Engineer: The target is a lectin-like protein from Polypteridae.

Target sequence: MWRRSGAALLLLLSVQVQAQAGMDDCPNDWEQFNNFCYKFVKNAMTWIDAEVFCMEQRGRGSHLVSVHSDEENAFLTNFIKKKDGGATLSWMGGTDCYKEGTWLWNDGTSWNYVKWNLGEPNNFLIENCVLINYMVPGGWNDMSCNNKNSFVCKASRVL

Starting minibinder: SEEDRKKLERKLAKYRRHARRAAELIEEAKKEGASEVDLRSYEIMLADAQFRAEATEKAIEKISQ

A model of the two together, with the target as the first chain:
Amino acid sequence: MWRRSGAALLLLLSVQVQAQAGMDDCPNDWEQFNNFCYKFVKNAMTWIDAEVFCMEQRGRGSHLVSVHSDEENAFLTNFIKKKDGGATLSWMGGTDCYKEGTWLWNDGTSWNYVKWNLGEPNNFLIENCVLINYMVPGGWNDMSCNNKNSFVCKASRVL
Amino acid sequence: SEEDRKKLERKLAKYRRHARRAAELIEEAKKEGASEVDLRSYEIMLADAQFRAEATEKAIEKISQ
């Protein structure tokens, strides 16, 4: 009883410590906001190449960033400014290429928040992907997915 | 159809407005000594708006024969 109770307690404590440590640490060159890690990549890529690049980072469901609140949008805007010195046009993980006018996040999260600039999006004839920092810091617009832009990857802190 | 032409003409006006605004941002940035990051971003916006305007002009031409 005594020795078995001590071993079970040590196992439970070890599991709890590992789970909390895994939740708290973002890799070097990634920045934490809430339960996520973010990486700015200055090297300009097409939208699909940027998504593939993000997916290859750490292998933990890293994708081009999705944004779900004003607070996350403000964090992202300030993060890009910190990393690159200005309001750099940056790819996010949103696209309507599967059905015009129907926007989806590549990470499979719900399309429940937008920060479109006035009169956007303007997708009629060309496949569109979403950018942040179009004309105004933090403002969204769509652009041809074949343009090369800097981008932000997002990953969960939880395995 | 006339409805399709009107939609394309509205989009063309929008892309031309975006191109003008991006050009204004470039000029303002040059006057203020803005960073290379800001200038690059505005130049990308200008190029995209011009590309979309050209594509829209061609689409209007196709509808018109």
């Amino acid at each position: 009883m005594w020795r078995r109770s001590g071993a079970a307690l040590l196992l439970l404590l070890s599991v709890q410590v590992q789970a909390q440590a895994g939740m708290d640490d973002c890799p070097n060159d990634w920045e934490q906001f809430n339960n996520f890690c973010y990486k700015f990549v200055k090297n300009a890529m097409t939208w699909i190449d940027a998504e593939v690049f993000c997916m290859e980072q750490r292998g933990r469901g890293s994708h081009l960033v999705s944004v779900h609140s004003d607070e996350e949008n403000a964090f992202l805007t300030n993060f890009i400014k910190k990393k690159d010195g200005g309001a750099t046009l940056s790819w996010m993980g949103g696209t309507d290429c599967y059905k015009e006018g129907t926007w989806l996040w590549n990470d499979g999260t719900s399309w429940n928040y937008v920060k479109w600039n006035l009169g956007e999006p303007n997708n009629f004839l060309i496949e569109n992907c979403v950018l942040i920092n179009y004309m105004v810091p933090g403002g969204w617009n769509d652009m041809s997915c074949n343009n090369k832009n800097s981008f932000v990857c997002k990953a969960s802190r939880v395995l | 159809s006339e409805e399709d032409r009107k939609k394309l003409e509205r989009k063309l006006a929008k892309y031309r407005r975006h191109a003008r605004r991006a050009a204004e941002l470039i000029e303002e940035a040059k006057k203020e000594g803005a960073s290379e990051v800001d200038l690059r971003s505005y130049e990308i916006m200008l190029a995209d708006a011009q590309f979309r305007a050209e594509a829209t002009e061609k689409a209007i031409e196709k509808i018109s024969q």

Analyst: All structures and binding outcomes here are computed predictions, not measurements.

Engineer: Will the target be bound less tightly after L25S+R52H in the binder?

Analyst: Yes, less tightly, by prediction. The edits shrink a leucine in helix 1 and shorten an arginine in helix 2. Neither this variant nor the start settles into a reliable pose, so contacts cannot explain the loss. The start remains the working design.

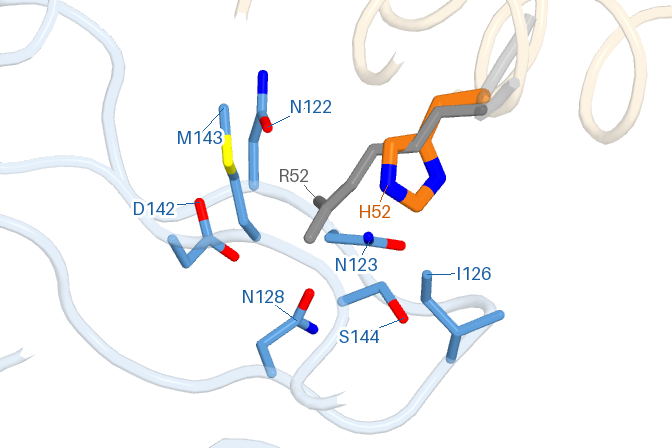
R52H near target N123, D142 and M143, with the old side chain gray, the new one orange and target residues blue. Dashes in these pictures mark polar contacts in a single prediction; some don't hold up in repeat predictions, and the text doesn't count them.

Engineer: What does L8N+D48A+A59L do to affinity?

Analyst: Predicted affinity decreases. Helix 1 trades a hydrophobic residue for an amide, while helix 2 loses a charge and gains a leucine. The pose stays uncertain, leaving no contacts to interpret, and the edits are dropped.

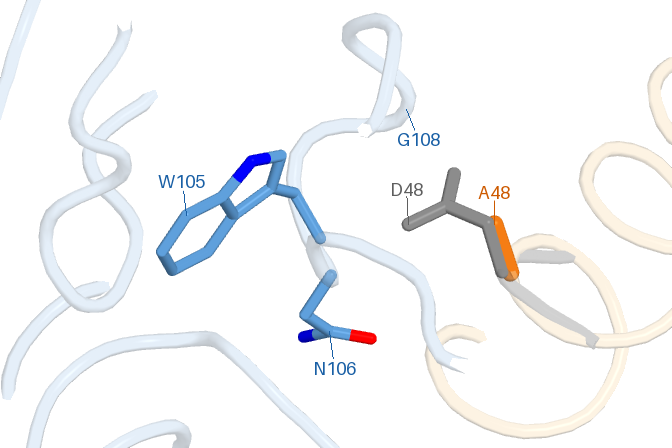
D48A near target W105, N106 and G108, with the old binder laid onto the new pose.

Engineer: How does A22F+M45W+R52I compare with the working design?

Analyst: It is predicted to bind worse. Aromatic bulk on both helices and an isoleucine in place of a charge still yield no dependable placement on the target. We stay with the start.

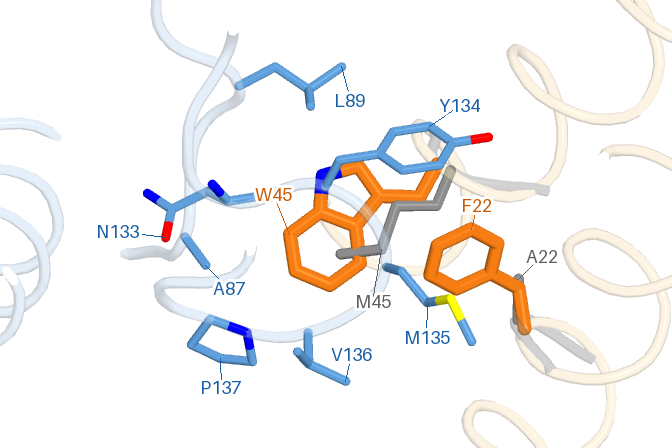
M45W and A22F near target L89, Y134 and M135, with the old binder laid onto the new pose.

Engineer: What is the expected effect of K11M+Y15F+V37P?

Analyst: It is expected to enhance binding, and a credible pose appears. In helix 1, M11 lies against target N123 and L125, and F15 against N123. In helix 2, P37 rests on target D84. Shedding a charge and a hydroxyl may help helix 1 sit against that loop, though no edit can be credited alone. This becomes the working design.

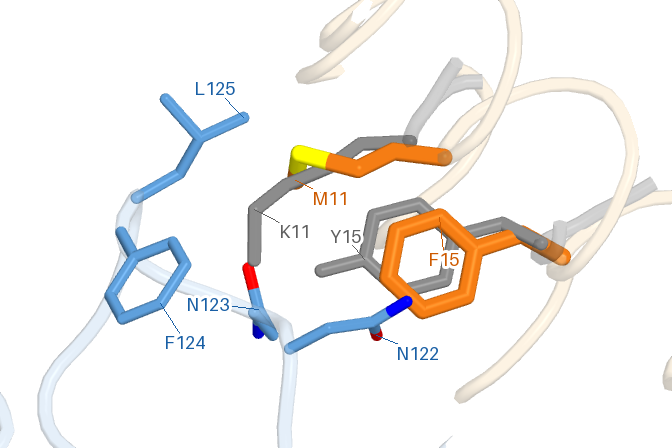
K11M and Y15F beside target N122, N123, F124 and L125.

Engineer: Does E36D+S41E+F51M loosen binding?

Analyst: Yes, in the prediction, and the pose becomes unreliable. All are in helix 2. E36 has no consistent contact, but S41 hydrogen-bonds to the backbone of target L89, and F51 leans on target I126. A long, charged glutamate may fit poorly where serine reaches the backbone. The edits are discarded.

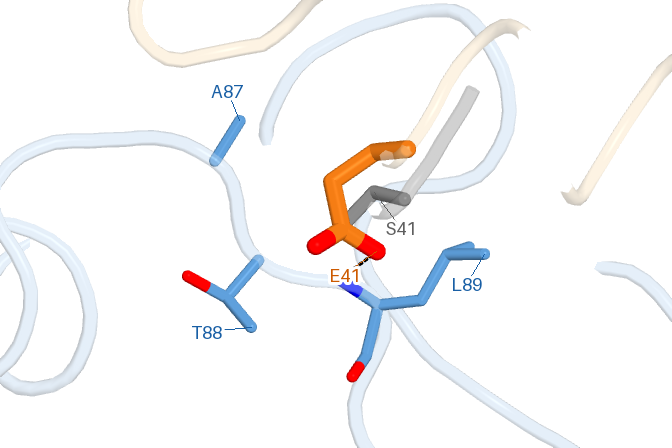
S41E beside target A87, T88 and L89.

Engineer: How does affinity respond to S41N+M45Q?

Analyst: Computed affinity falls, again without a trustworthy pose. Besides replacing S41, this puts a polar amide where binder M45 nestles among target L89, Y134 and M135. That patch plausibly prefers a hydrophobic partner, though either edit could be responsible. Both residues stay unchanged.

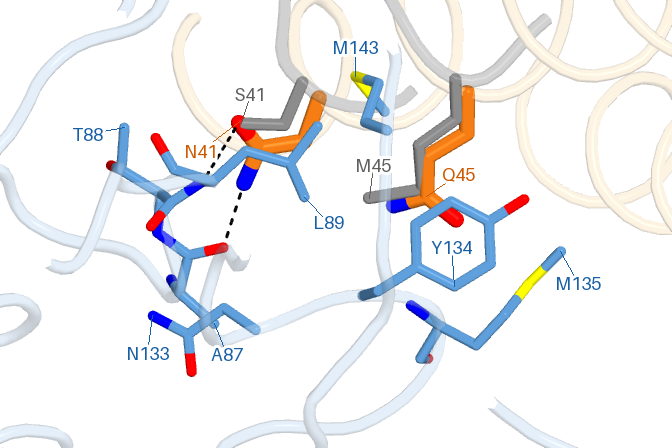
M45Q and S41N near target T88, L89, Y134 and M135.

Engineer: How does K14V+P37H+D38N measure up?

Analyst: It is modelled to bind worse, with no clear pose. In the working design, K14 forms a salt bridge with target E120, P37 touches target D84, and D38 hydrogen-bonds to the backbone of target A87. Valine cannot form that bridge, which is one possible cause. None is kept.

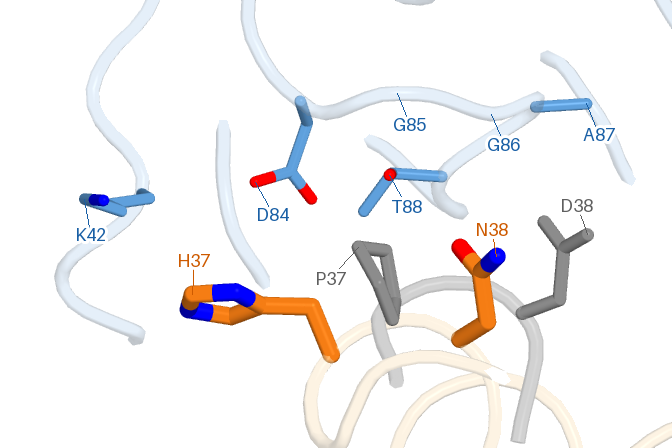
P37H and D38N near target D84, G86 and A87.

Engineer: What should I expect from T56W?

Analyst: Expect diminished binding. T56, in helix 2, only grazes target L125, and with tryptophan the pose is no longer dependable. The large ring may crowd this edge of the interface, so threonine stays.

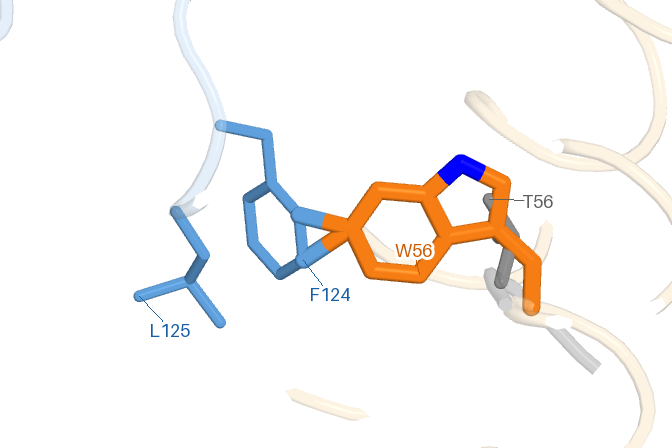
T56W near target F124 and L125.

Engineer: Is the target held less tightly after H18D+R52Q?

Analyst: No, more tightly, according to the prediction. In helix 1, D18 keeps the histidine's hydrogen bond to target Y134 and its contact with Y134 and M135, although it sits near the like-charged E120. Q52 gives up arginine's salt bridge to target D142 and its links to N128 and M143, and hydrogen-bonds to N123 instead.

Binder S35 gains a hydrogen bond to the backbone of target G85, while binder I44 and F51 lose contact with M143 and I126, respectively. These trades do not readily explain the gain. Both edits enter the working design.

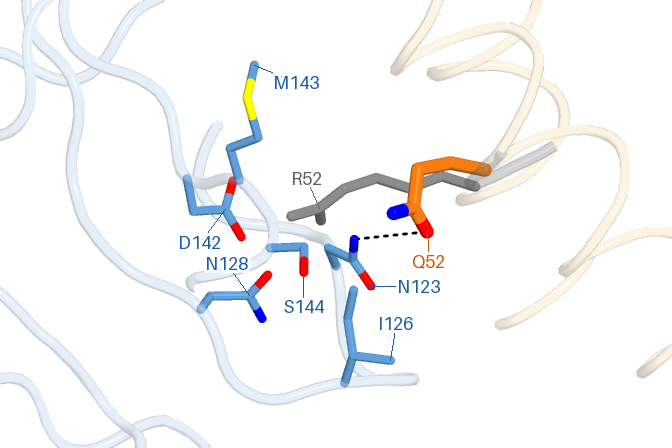
R52Q among target N123, N128, D142 and M143.

Engineer: What happens to affinity with P37T?

Analyst: It decreases in the model. Threonine keeps the contact with target D84, hydrogen-bonds to its backbone and reaches T88, but binder S35 loses its bond to G85. Proline's rigid ring may shape the start of helix 2 in a way that outweighs the added contacts. P37 stays.

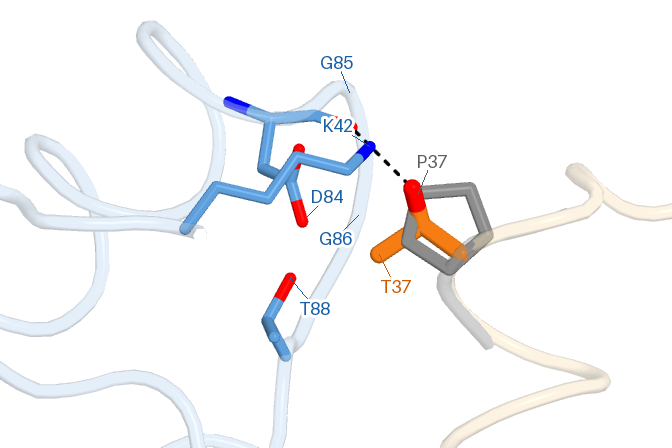
P37T beside target D84, G85 and T88.

Engineer: How does M11Q+A22V compare?

Analyst: It is predicted to bind better. Q11 retains methionine's contacts with target N123 and F124 and gives up L125, but its amide adds a hydrogen bond to the F124 backbone. V22 sits against target M135, which alanine only brushes.

Binder D4 now meets target F124, and S41 rests against L89, while binder L8 leaves L125 and D18 leaves Y134. The new bond and the fuller hydrophobic fit may both help. Both edits carry forward.

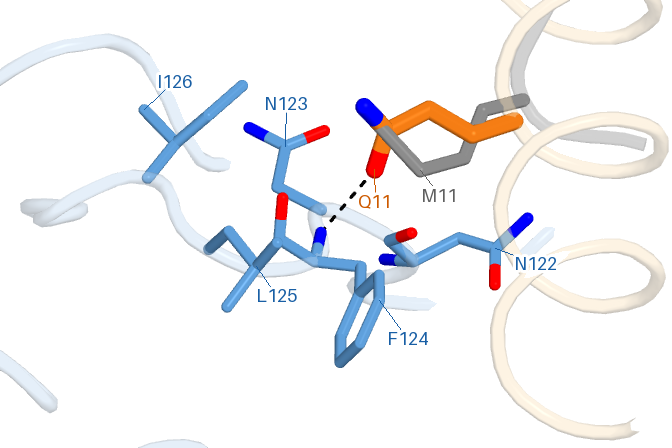
M11Q beside target N123, F124 and L125.

Engineer: What effect is expected from R10E+A49L?

Analyst: It is expected to diminish binding greatly. Position 10, in helix 1, makes no lasting target contact with either charge, and position 49, in helix 2, only skims target Y134 at either size. Binder L8 regains target L125 while D4 loses F124. Such small shifts do not explain so large a drop. The pair is dropped.

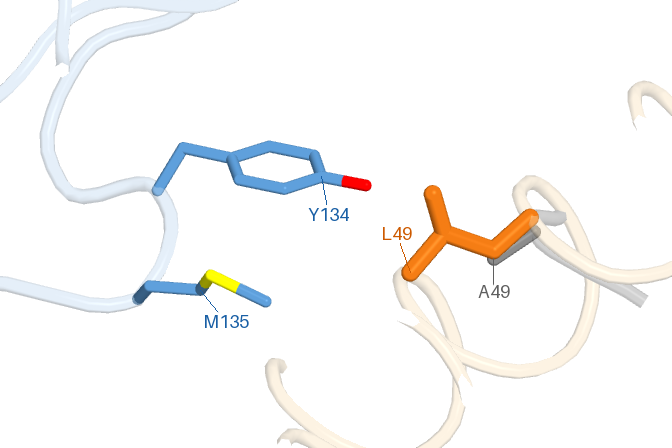
A49L near target Y134 and M135.

Engineer: Will R21H make binding less tight?

Analyst: Yes, as modelled. Both side chains lie against target M135 from helix 1, so the contacts give no clear reason. Arginine's long, flexible chain may cover the methionine better than a short ring does. R21 stays.

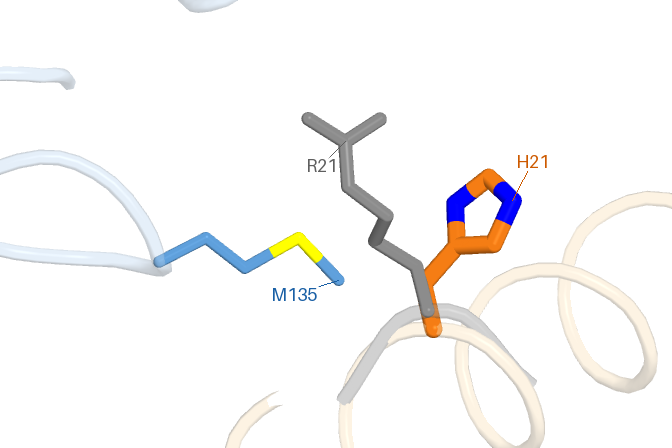
R21H beside target M135.

Engineer: How does S35P affect affinity?

Analyst: Predicted affinity increases. In the loop between the binder's helices, serine and proline alike make only glancing contact with target G85 and G86. Farther away, binder K14 gains a hydrogen bond to target N123. Proline may stiffen the turn and help position the helices. It joins the working design.

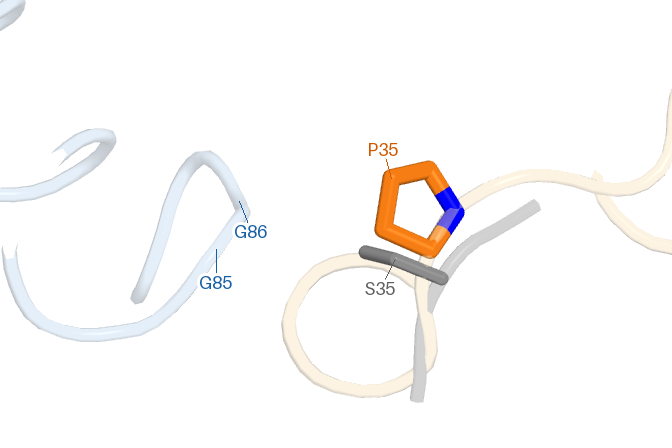
S35P near target G85 and G86.

Engineer: How does L25P+D38N stand against the working design?

Analyst: It is predicted to bind far worse. N38 preserves the hydrogen bond to the backbone of target A87, but P25 loses leucine's contact with target M135. Binder D4 also leaves F124, and K14 loses its bond to N123. Proline within helix 1 probably distorts it, though the lost charge at 38 may matter too. Neither edit is kept.

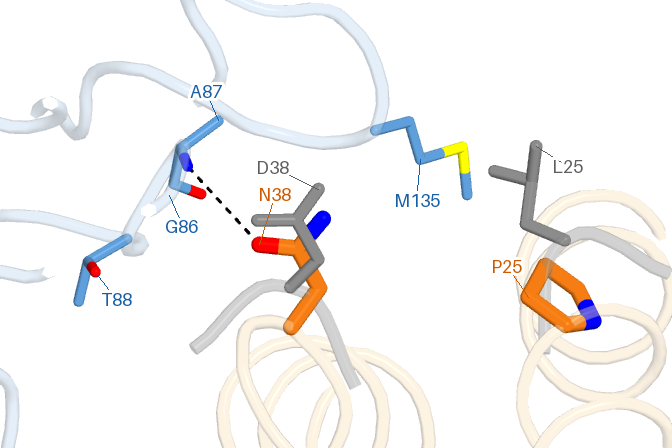
D38N and L25P near target G86, A87, T88 and M135.

Engineer: What is the expected result of F15Y+L25Y?

Analyst: Binding is expected to weaken sharply. F15 now rests on target I126, whereas Y15 scarcely reaches it. Y25 still contacts target M135, but binder D18 and R21 no longer do, and K14 loses its salt bridge to E120. Binder D38 gains contact with A87. The larger side chains may displace helix 1, and both edits are set aside.

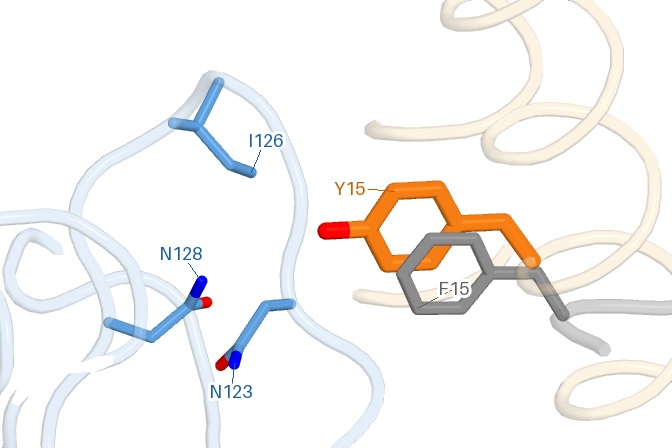
F15Y near target N123, I126 and N128.

Engineer: Which design comes out best overall?

Analyst: The working design, carrying K11Q+Y15F+H18D+A22V+S35P+V37P+R52Q relative to the start. It is predicted to bind far better, with a confidently modelled interface.

Final sequence: SEEDRKKLERQLAKFRRDARRVAELIEEAKKEGAPEPDLRSYEIMLADAQFQAEATEKAIEKISQ

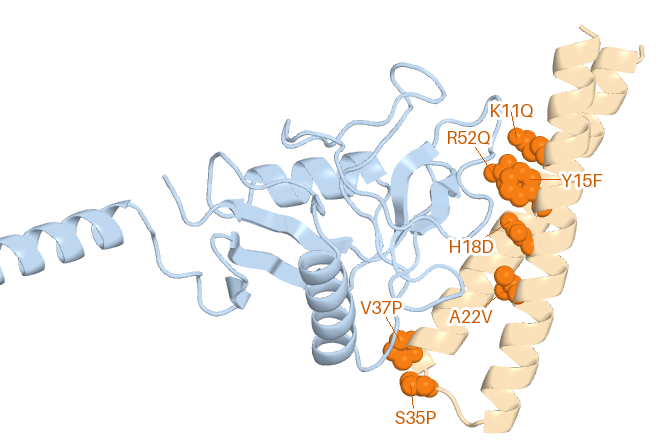
The final complex, with the target pale blue, the binder pale orange and side chains that differ from the start as orange spheres.

Engineer: What does this target want from a binder?

Analyst: The predictions favor hydrophobic cover for its exposed nonpolar residues, with polar groups reaching its backbone. On helix 1, binder D4, K7, L8 and Q11 surround target F124, with the amide of Q11 bonding to its backbone. Positively charged K14 pairs with target E120, and the plain aromatic F15 meets I126. Binder V22 and L25 cover target M135, alongside D18 and the long R21.

On helix 2, the small, polar S41 and the hydrophobic I44 and M45 engage target L89, with M45 also reaching Y134 and M135. Binder D38 bonds to the backbone of target A87, R40 pairs with D84, and D48 contacts M143 and N147. Prolines are favored at binder positions 35 and 37, around the turn.

The predictions disfavor histidine at 21, threonine at 37 and tryptophan at 56. With less certainty, since these come in combinations, they argue against proline within helix 1, tyrosine at 15 or 25, larger residues at 41, a polar residue at 45 and removing the charge at 14 or 38.